The target is a TetR-family bacterial regulatory protein from Actinomycetes.

Target sequence: MNEHAEGSSTRRKLLDAARSEFAENGIAGGRVNRIAERAGVNKERIYGYFGSKEKLFDAVIMEALTELGQAHPLTQETDLDEYIGAVFDFHRARPDLLRLLMWESLHYRKEDLPSDEARSQVYLDKVQSLAQLIGREADARTAISLFSLIGIAAWPSTVPQLLTMVTGGTEPAVDEATLRASIIELGKRAIGA

Starting nanobody, numbered sequentially along the chain: QVQLQESGGGLVQAGGSLRLSCAASGSISSNDSMGWYRQAPGKQREFVAISSGAATIYAGSVKGRFTISRDNAKNTVYLQMNSLEPEDTAVYYCNVAKGYVTYWGQGTQVTVSA

Co-folded model of the target and the binder:
């Protein structure tokens, strides 16, 4: 049976609706009826395309992780200040991606995490690029440095409530430009750049 | 609820330019994200550009050739696409993110011929 444009459009509508539902509510709190309603389709289509609510979440998170992994290339010619700033800016603009990552980490045991060779290769390439930029081997320490660098850049968007508590007594209040510049500086210092 | 309507797609020769626009209905603040994604046949939808507050963010493949801009009074986001290449051929989708909730347009086709 050939897939046709209507079927592809319906599947796309379901993924887009589910992304918002799961980002807001997680897997447990996400409602199949709300997803179907938002997508403008019958809920049986969810089971037909994906098999289950959990499998629908898996499809959403796979797409989100691929997007995150490819959003900002890191090459041997990359300016690290620009890279860290871009990662910071992206997560400020798209908090749904971090939210989905957090829901995934609460849901899956380590051994059950989905894998995708193309997505893994993007990060392997980034580790090699970072190693060249900072004059080190492309080894486990450099991979952990990349992971930590992304974490520093994403942290203000991951737990904004903690950011508010830590900075809430300062005068003048911390603005976005100051936060961004501080995150860039911290990220560079953390990896010895 | 936000609804999005893209326009400005079409056929253009390599090296040419197009300007896409996307009008949003509903309540959009300047800190909400408005942006563009694209999907080529047989490929996954990919990020192109986002405008959020004072920040603009571009995919590496379009940086320097594409410019995102925004008219907050009209709830409208634009994508100026210059120096177009056949590899830019795709359906371009408008996207709005209000916190954790995202909204998508139906897409506009851009075709770049050699």
């Amino acid at each position: 049976m050939n897939e046709h444009a209507e079927g592809s459009s319906t599947r796309r509508k379901l993924l887009d609706a589910a992304r918002s539902e799961f980002a807001e509510n997680g897997i447990a709190g996400g409602r199949v009826n709300r997803i179907a309603e938002r997508a403008g389709v019958n809920k049986e289509r969810i089971y037909g395309y994906f098999g289950s609510k959990e499998k629908l979440f898996d499809a959403v998170i796979m797409e989100a992780l691929t997007e995150l992994g490819q959003a900002h290339p890191l090459t041997q010619e990359t300016d690290l200040d620009e890279y860290i700033g871009a990662v910071f800016d992206f997560h400020r603009a798209r908090p749904d991606l971090l939210r989905l990552l957090m829901w995934e980490s609460l849901h899956y045991r380590k051994e059950d995490l989905p894998s995708d060779e193309a997505r893994s290769q993007v990060y392997l390439d980034k580790v090699q690029s970072l190693a060249q930029l900072i004059g080190r081997e492309a080894d486990a320490r450099t991979a952990i440095s990349l992971f930590s660098l992304i974490g520093i850049a994403a942290w203000p968007s991951t737990v904004p409530q903690l950011l508010t508590m830590v900075t809430g007594g300062t005068e003048p209040a911390v603005d976005e430009a100051t936060l961004r510049a501080s995150i860039i500086e911290l990220g560079k210092r953390a990896i010895g750049a | 609820q936000v609804q999005l309507q893209e326009s400005g797609g079409g056929l253009v020769q390599a090296g040419g330019s197009l300007r896409l626009s996307c009008a949003a209905s509903g309540s959009i603040s300047s800190n909400d994200s408005m942006g563009w994604y694209r999907q080529a046949p047989g490929k996954q939808r990919e990020f192109v550009a986002i405008s959020s507050g004072a920040a603009t963010i571009y995919a590496g493949s379009v940086k320097g050739r594409f410019t995102i801009s925004r008219d907050n009074a009209k709830n409208t986001v634009y994508l100026q696409m210059n120096s177009l290449e056949p590899e830019d051929t795709a359906v371009y989708y408008c996207n709005v993110a209000k916190g954790y909730v995202t909204y998508w347009g139906q897409g506009t086709q851009v075709t770049v011929s050699a």

All structures here are computed, and every statement about binding is a prediction drawn from the modeled interface rather than a measurement.

## Positions 50 and 101

What happens when the binder's Ile50 goes to Val and Val101 to Leu? The variant is predicted to destabilize the complex greatly, so the starting design remains the parent sequence. In CDR2, Ile50 rests against the target's Phe90 and Arg94, whereas the shorter valine only grazes Ala93. In CDR3, leucine loosens the hold that valine has on the target's Ser20 and Glu24. Even conservative substitutions can apparently spoil a fit.

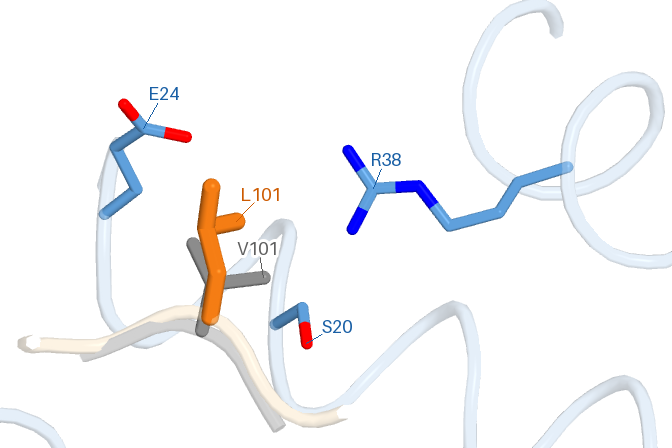
Val101 to Leu near the target's Ser20, Glu24 and Arg38, with the old side chain gray, the new one orange and target residues blue. Each close-up shows one of several predicted models, with close polar atoms joined by dashes; the text goes by what most predictions agree on, which may be fewer bonds.

## Positions 97 and 100

Can CDR3 take two charges, Ala97 to Asp and Tyr100 to Lys? A large destabilization is predicted, and both are dropped. In the parent sequence, Tyr100 lies against the target's Ala23, Glu24, Pro95 and Arg99, hydrogen bonding to the last, while Ala97 contributes little contact. Losing the ring is a plausible cost, but the variant has no reliable modeled placement to show it.

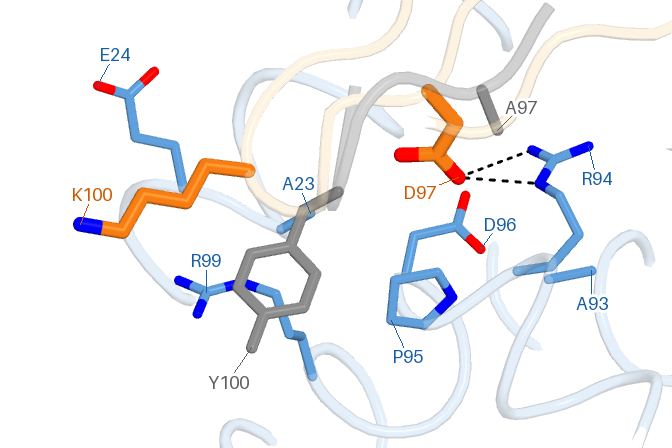
Tyr100 to Lys and Ala97 to Asp, with the target's Ala23, Glu24, Arg94, Asp96 and Arg99.

## Positions 55 and 97

What if two binder alanines grow, Ala55 to Ile and Ala97 to Gln? This is predicted to stabilize the complex, and the variant becomes the parent sequence. Isoleucine in CDR2 keeps contact with the target's Asp89 and extends to Arg92. Glutamine lies along the target's Arg94 and Asp96, and its amide, which can both donate and accept hydrogen bonds, suits this polar patch: Gln97 bonds to the side chain and backbone of Asp96. Either substitution could account for the gain.

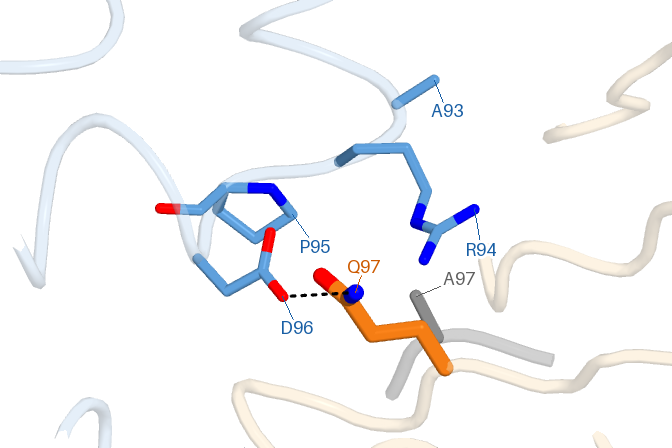
Ala97 to Gln beside the target's Ala93, Arg94, Pro95 and Asp96.

## Positions 58 and 100

How does the binder fare with Tyr58 to Ser and Tyr100 to Lys? The complex is predicted to be much less stable, and the parent sequence stands. Position 58 only brushes the target's Ala71 either way. Lys100 still meets the target's Glu24 and Arg99 but gives up Ala23 and Pro95, and it brings a positive charge close to that arginine. Lost surface and repulsion are the likely penalties.

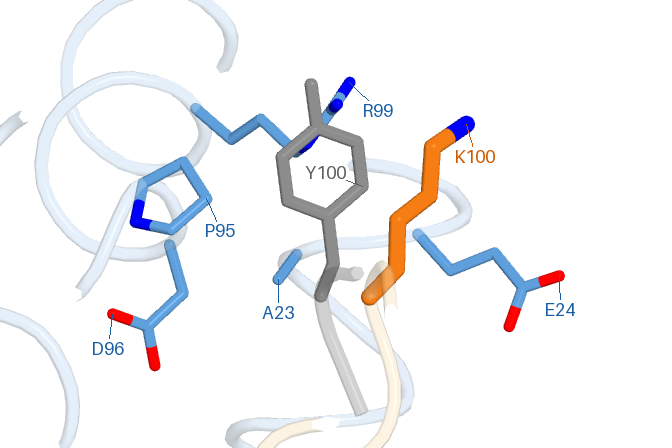
Tyr100 to Lys among the target's Ala23, Glu24, Pro95, Asp96 and Arg99.

## Positions 33 and 99

What comes of changing the binder's Ser33 to Gly and Gly99 to Trp? The pair is predicted to destabilize the complex strongly and is discarded. Position 33, in CDR1, loses its light contact with the target's Ala93 and Arg94, and tryptophan, for all its bulk, merely skims the target's Pro95. The binder's Asn95 and Gln97 lose hydrogen bonds to Arg94 and the Asp96 side chain respectively, though Gln97 gains one to Arg94, suggesting a disturbed CDR3.

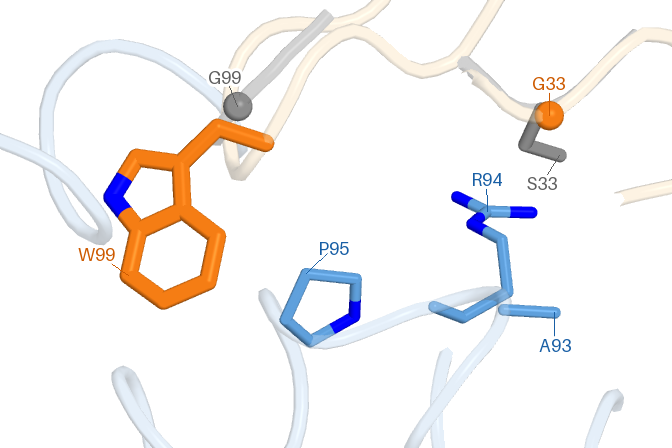
Gly99 to Trp and Ser33 to Gly near the target's Ala93, Arg94 and Pro95.

## Positions 52 and 97

And Ser52 to Leu with Gln97 to Ser in the binder? Destabilization is predicted, so neither is kept. Leucine meets the target's Ala93 just as serine does. Ser97 bonds to the target's Arg94 but gives up glutamine's bonds to Asp96, and the binder's Asn95 loses its own bond to Arg94. Serine may simply be too short to span this patch.

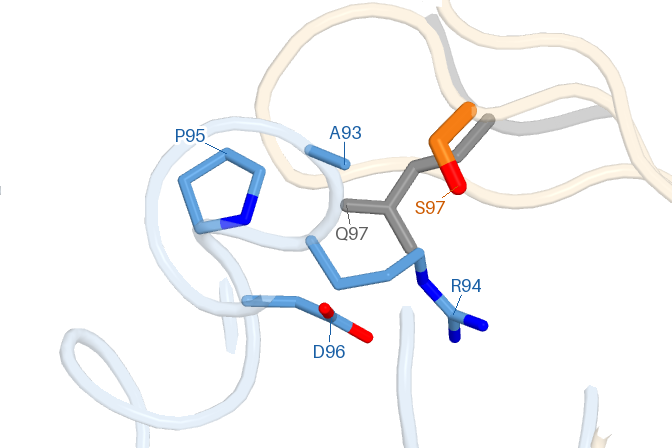
Gln97 to Ser, shown with the target's Ala93, Arg94, Pro95 and Asp96.

## Positions 55 and 100

What does the binder make of Ile55 to Phe together with Tyr100 to Lys? The prediction is a sharp loss of stability, leaving the parent sequence in place. Ile55 ordinarily touches the target's Asp89 and Arg92, but this variant cannot be positioned with certainty, so its contacts are unknown. Since Lys100 accompanies earlier large losses, we learn little about phenylalanine itself.

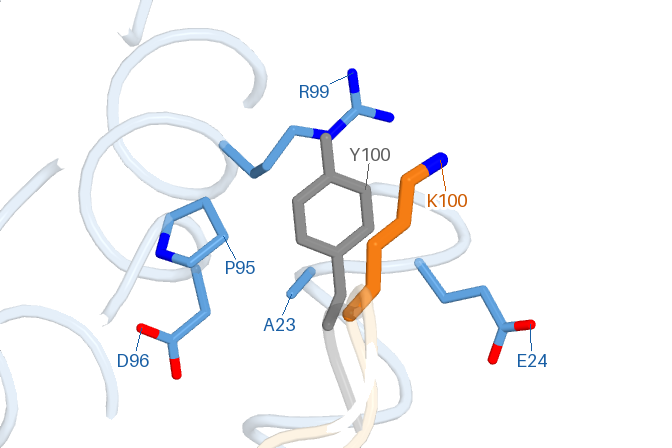
Tyr100 to Lys, with the target's Ala23, Glu24, Pro95, Asp96 and Arg99.

## Positions 50 and 95

Suppose the binder's Ile50 goes to Gln and Asn95 to Glu: what follows? The variant is predicted to destabilize the complex severely and is set aside. Yet Gln50 adds a hydrogen bond to the target's Arg94, and Glu95 turns asparagine's hydrogen bond into a salt bridge with it. Only the contact between the binder's Gln97 and Arg94 disappears, so the contacts hardly explain the result. Stripping water from the new polar groups may cost more than their bonds return.

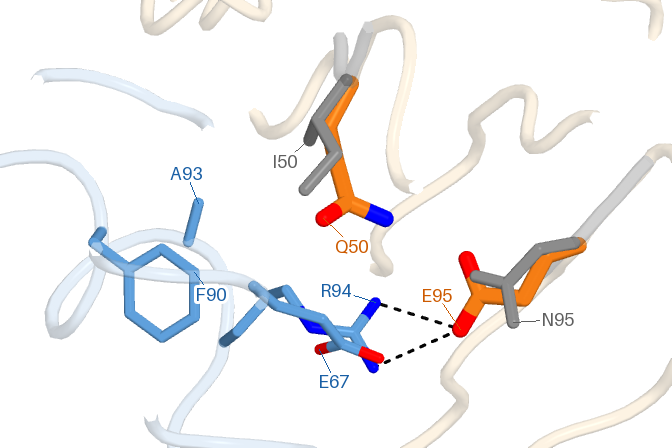
Ile50 to Gln and Asn95 to Glu around the target's Arg94, with Glu67, Phe90 and Ala93.

## Positions 57 and 102

What about the binder's Ile57 to Ala and Thr102 to Asn? Together they are predicted to stabilize the complex, and both enter the parent sequence. Asn102, in CDR3, retains the backbone hydrogen bond to the target's Ser20 and adds bonds to Arg94 and Asp96. Alanine, in CDR2, gives up the target's Phe90 and most contact with Asp89. Meanwhile the binder's Phe47 reaches Phe90, and its Gly60 forms a backbone bond with the target's Ala71, so the smaller residue may let this side settle closer.

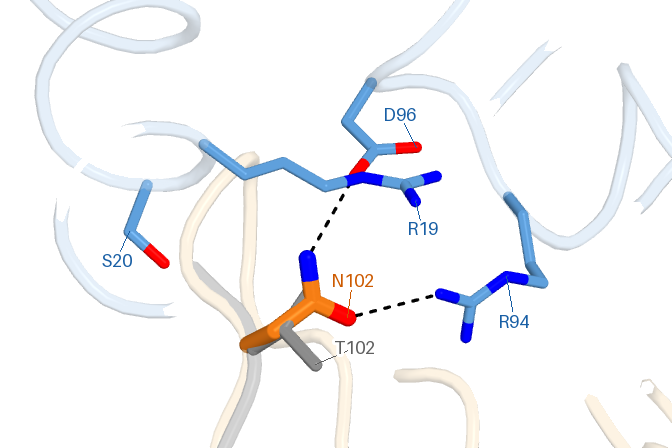
Thr102 to Asn among the target's Arg19, Ser20, Arg94 and Asp96.

## Positions 33 and 102

How do Ser33 to Lys and Asn102 to Gln affect the binder? They are predicted to destabilize the complex heavily, and neither is carried forward. No dependable arrangement emerges, so explanations are tentative. Lysine would put a positive charge near the target's Arg94, and glutamine's extra carbon could push the amide out of line with Arg94 and Asp96.

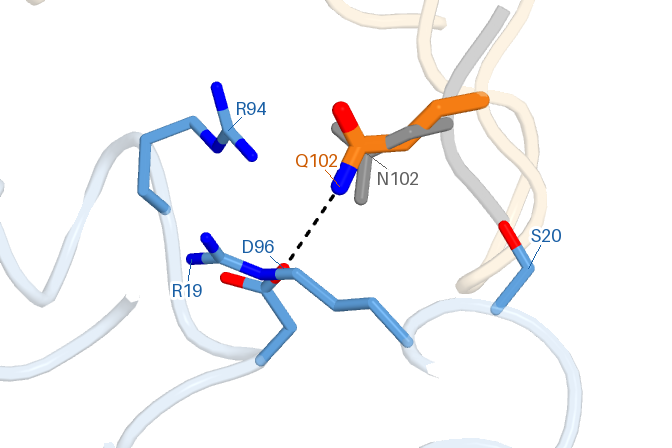
Asn102 to Gln, with the target's Arg19, Ser20, Arg94 and Asp96.

## Positions 100 and 101

Can the binder exchange Tyr100 to His and Val101 to Thr? A less stable complex is predicted, and the parent sequence is unchanged. Histidine holds on to the target's Ala23, Pro95 and Arg99 but lacks tyrosine's contacts with Glu24 and Asp96. Threonine still touches the target's Ser20 and replaces nonpolar contact with Glu24 by a hydrogen bond. Broad coverage seems to matter more here than that added bond.

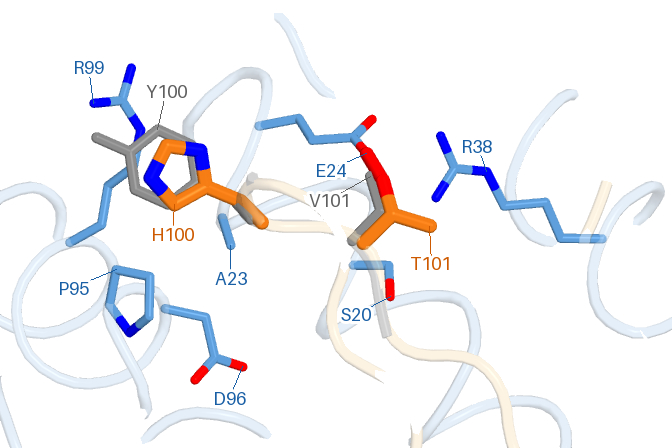
Tyr100 to His and Val101 to Thr against the target's Ser20, Ala23, Glu24, Pro95 and Arg99.

## Leucine at 50, lysine at 95

Where do Ile50 to Leu and Asn95 to Lys take the binder? The complex is predicted to be far less stable, and both are rejected. The parent sequence meets the target's Arg94 with both residues, and its Ala93 with Ile50, whereas the variant's placement is uncertain. Lysine could repel the arginine, and leucine's different branching may fit poorly.

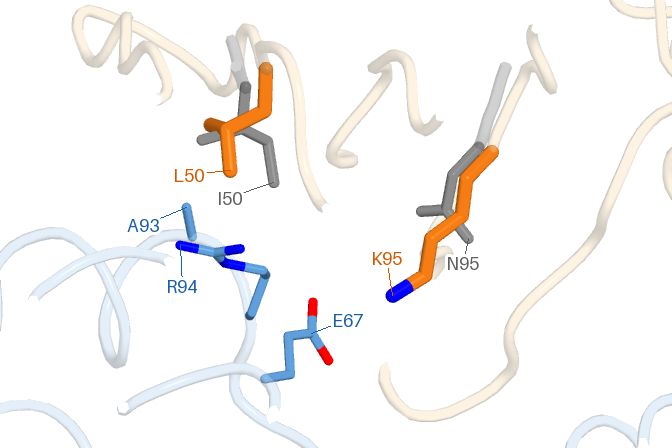
Ile50 to Leu and Asn95 to Lys near the target's Glu67, Ala93 and Arg94.

## Positions 55 and 59

What is the effect of Ile55 to Arg and Ala59 to Phe in CDR2? This variant is predicted to destabilize the complex and is not retained. Arg55 forms salt bridges with the target's Asp89 and Glu176, but also approaches the like-charged Arg92. Phe59 contacts the target's Pro73 in place of Ala71, and the binder's Gly60 loses its backbone bond to Ala71. Repulsion or displacement by the ring could outweigh the salt bridges.

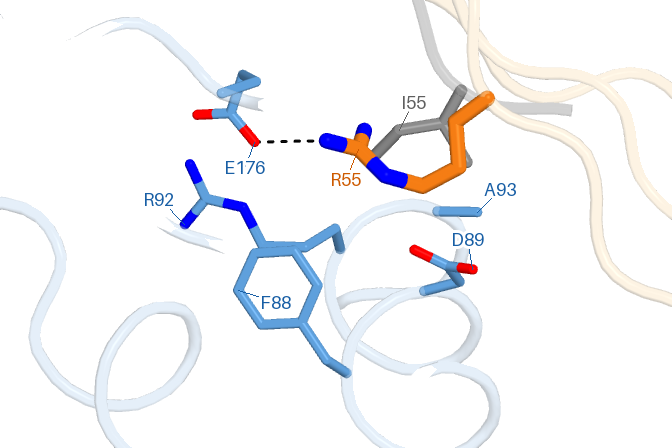
Ile55 to Arg among the target's Asp89, Arg92 and Glu176.

## Positions 95 and 99

What if the binder's Asn95 goes to Gly and Gly99 to Arg? Stability is predicted to fall, so the parent sequence stays. Glycine has no side chain to maintain the hydrogen bond to the target's Arg94, and arginine, like the glycine it replaces, scarcely reaches the target's Pro95. A bond is apparently surrendered with nothing in return.

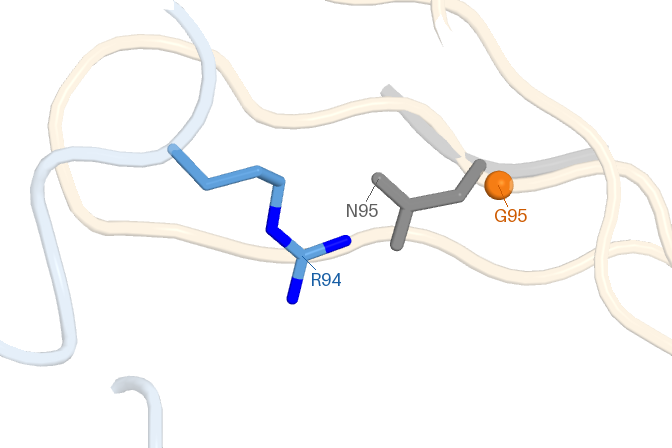
Asn95 to Gly beside the target's Arg94.

## Positions 100 and 102

How does CDR3 respond to Tyr100 to Lys with Asn102 to Ser? A major destabilization is predicted, and the pair is dropped. The model gives no trustworthy view of the new contacts. Still, the variant removes both the ring covering the target's Ala23 and Pro95 and the amide linking its Arg94 and Asp96, and either loss could matter.

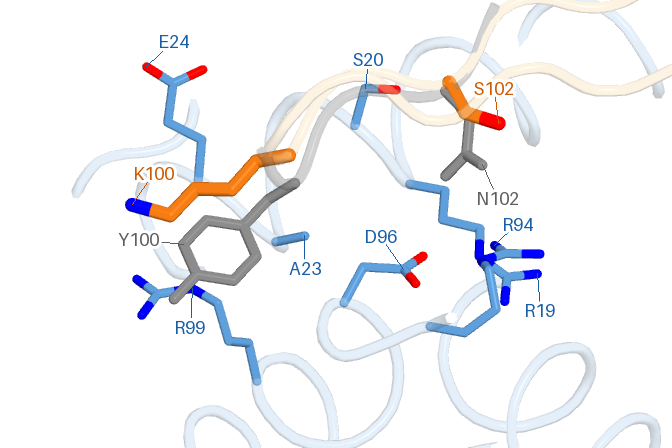
Tyr100 to Lys and Asn102 to Ser, with the target's Ser20, Ala23, Glu24, Arg94, Asp96 and Arg99.

## Positions 99 and 102

What do two isoleucines do in CDR3, Gly99 to Ile and Asn102 to Ile? They are predicted to destabilize the complex greatly, and neither survives. Ile99 hardly meets the target's Pro95. Ile102 keeps the backbone bond to the target's Ser20 and leans against Arg19 and Asp96, but a hydrocarbon side chain cannot replace asparagine's bonds to Arg94 and Asp96. The binder's Gln97 also loses its bond to the Asp96 backbone, so a weakened polar network is a likely cause.

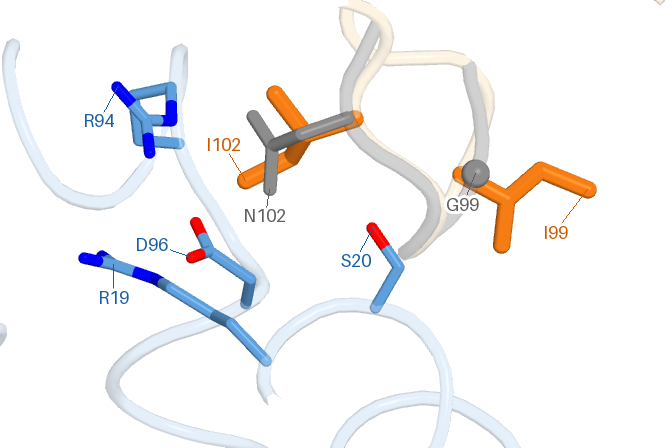
Asn102 to Ile and Gly99 to Ile, with the target's Arg19, Ser20, Arg94 and Asp96.

## Positions 52, 57 and 101

What results from the binder's Ser52 to Arg, Ala57 to Ser and Val101 to Phe? The variant is predicted to stabilize the complex, and all three are kept. Arg52 stays against the target's Ala93 and bonds to the backbone of Arg92, while Ser57 firms up contact with Asp89. Phe101 covers the target's Ser20 and Glu24 and extends to Arg38, perhaps because a flat ring fits where leucine does not. The binder's Ser33 and Tyr58 also gain hydrogen bonds, to Ala93 and His72 respectively. No single substitution can claim the credit.

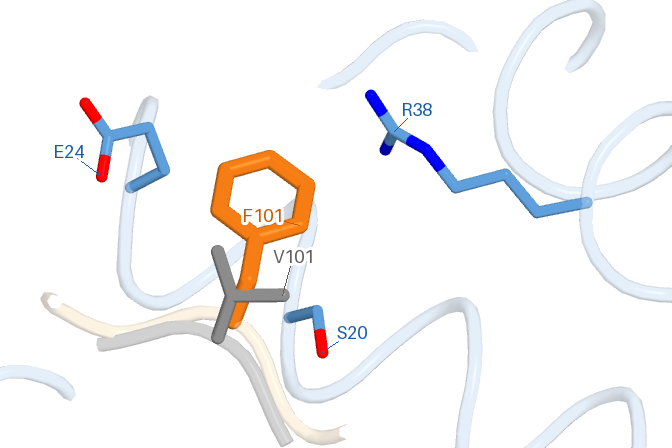
Val101 to Phe against the target's Ser20, Glu24 and Arg38.

## What the target asks of a binder

This last variant is the best overall, predicted with a confident interface to form a far more stable complex than the starting design.

Final sequence: QVQLQESGGGLVQAGGSLRLSCAASGSISSNDSMGWYRQAPGKQREFVAISRGAITSYAGSVKGRFTISRDNAKNTVYLQMNSLEPEDTAVYYCNVQKGYFNYWGQGTQVTVSA

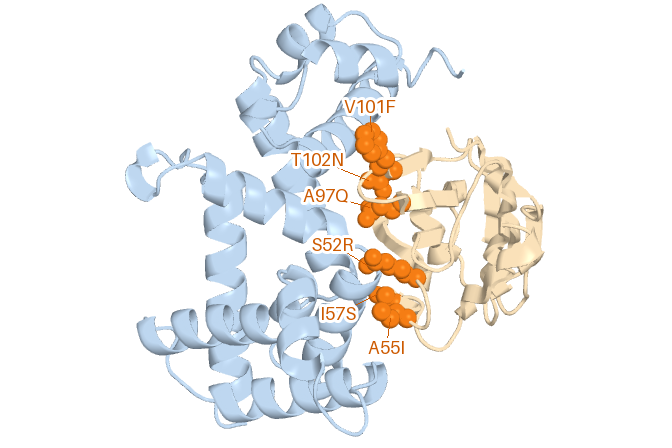
The final complex, with the target pale blue, the binder pale orange and side chains that differ from the start as orange spheres.

Because substitutions always come in groups, preferences at single positions are inferences. The predictions favor neutral amides at binder positions 95, 97 and 102, bonding to the target's Arg94 and Asp96. They also favor aromatic rings at binder positions 100 and 101, covering the target from Ser20 to Glu24 and reaching Arg38, Pro95 and Arg99.

In CDR2, the favored set is isoleucine at 50 and 55, arginine at 52 and small residues at 57 and 59, facing the target's Ala71 and the stretch from Asp89 to Arg94. The binder's framework residues Tyr37, Arg45, Phe47 and Trp104 also carry the interface, though none is varied.

The predictions discourage lysine near the target's Arg94 or Arg99, replacing the binder's Ile50 or Ser33, and adding bulk at its Gly99. Nor do they reward a salt bridge for its own sake: the favored designs add neutral hydrogen bonds and close contact while keeping the central polar network intact.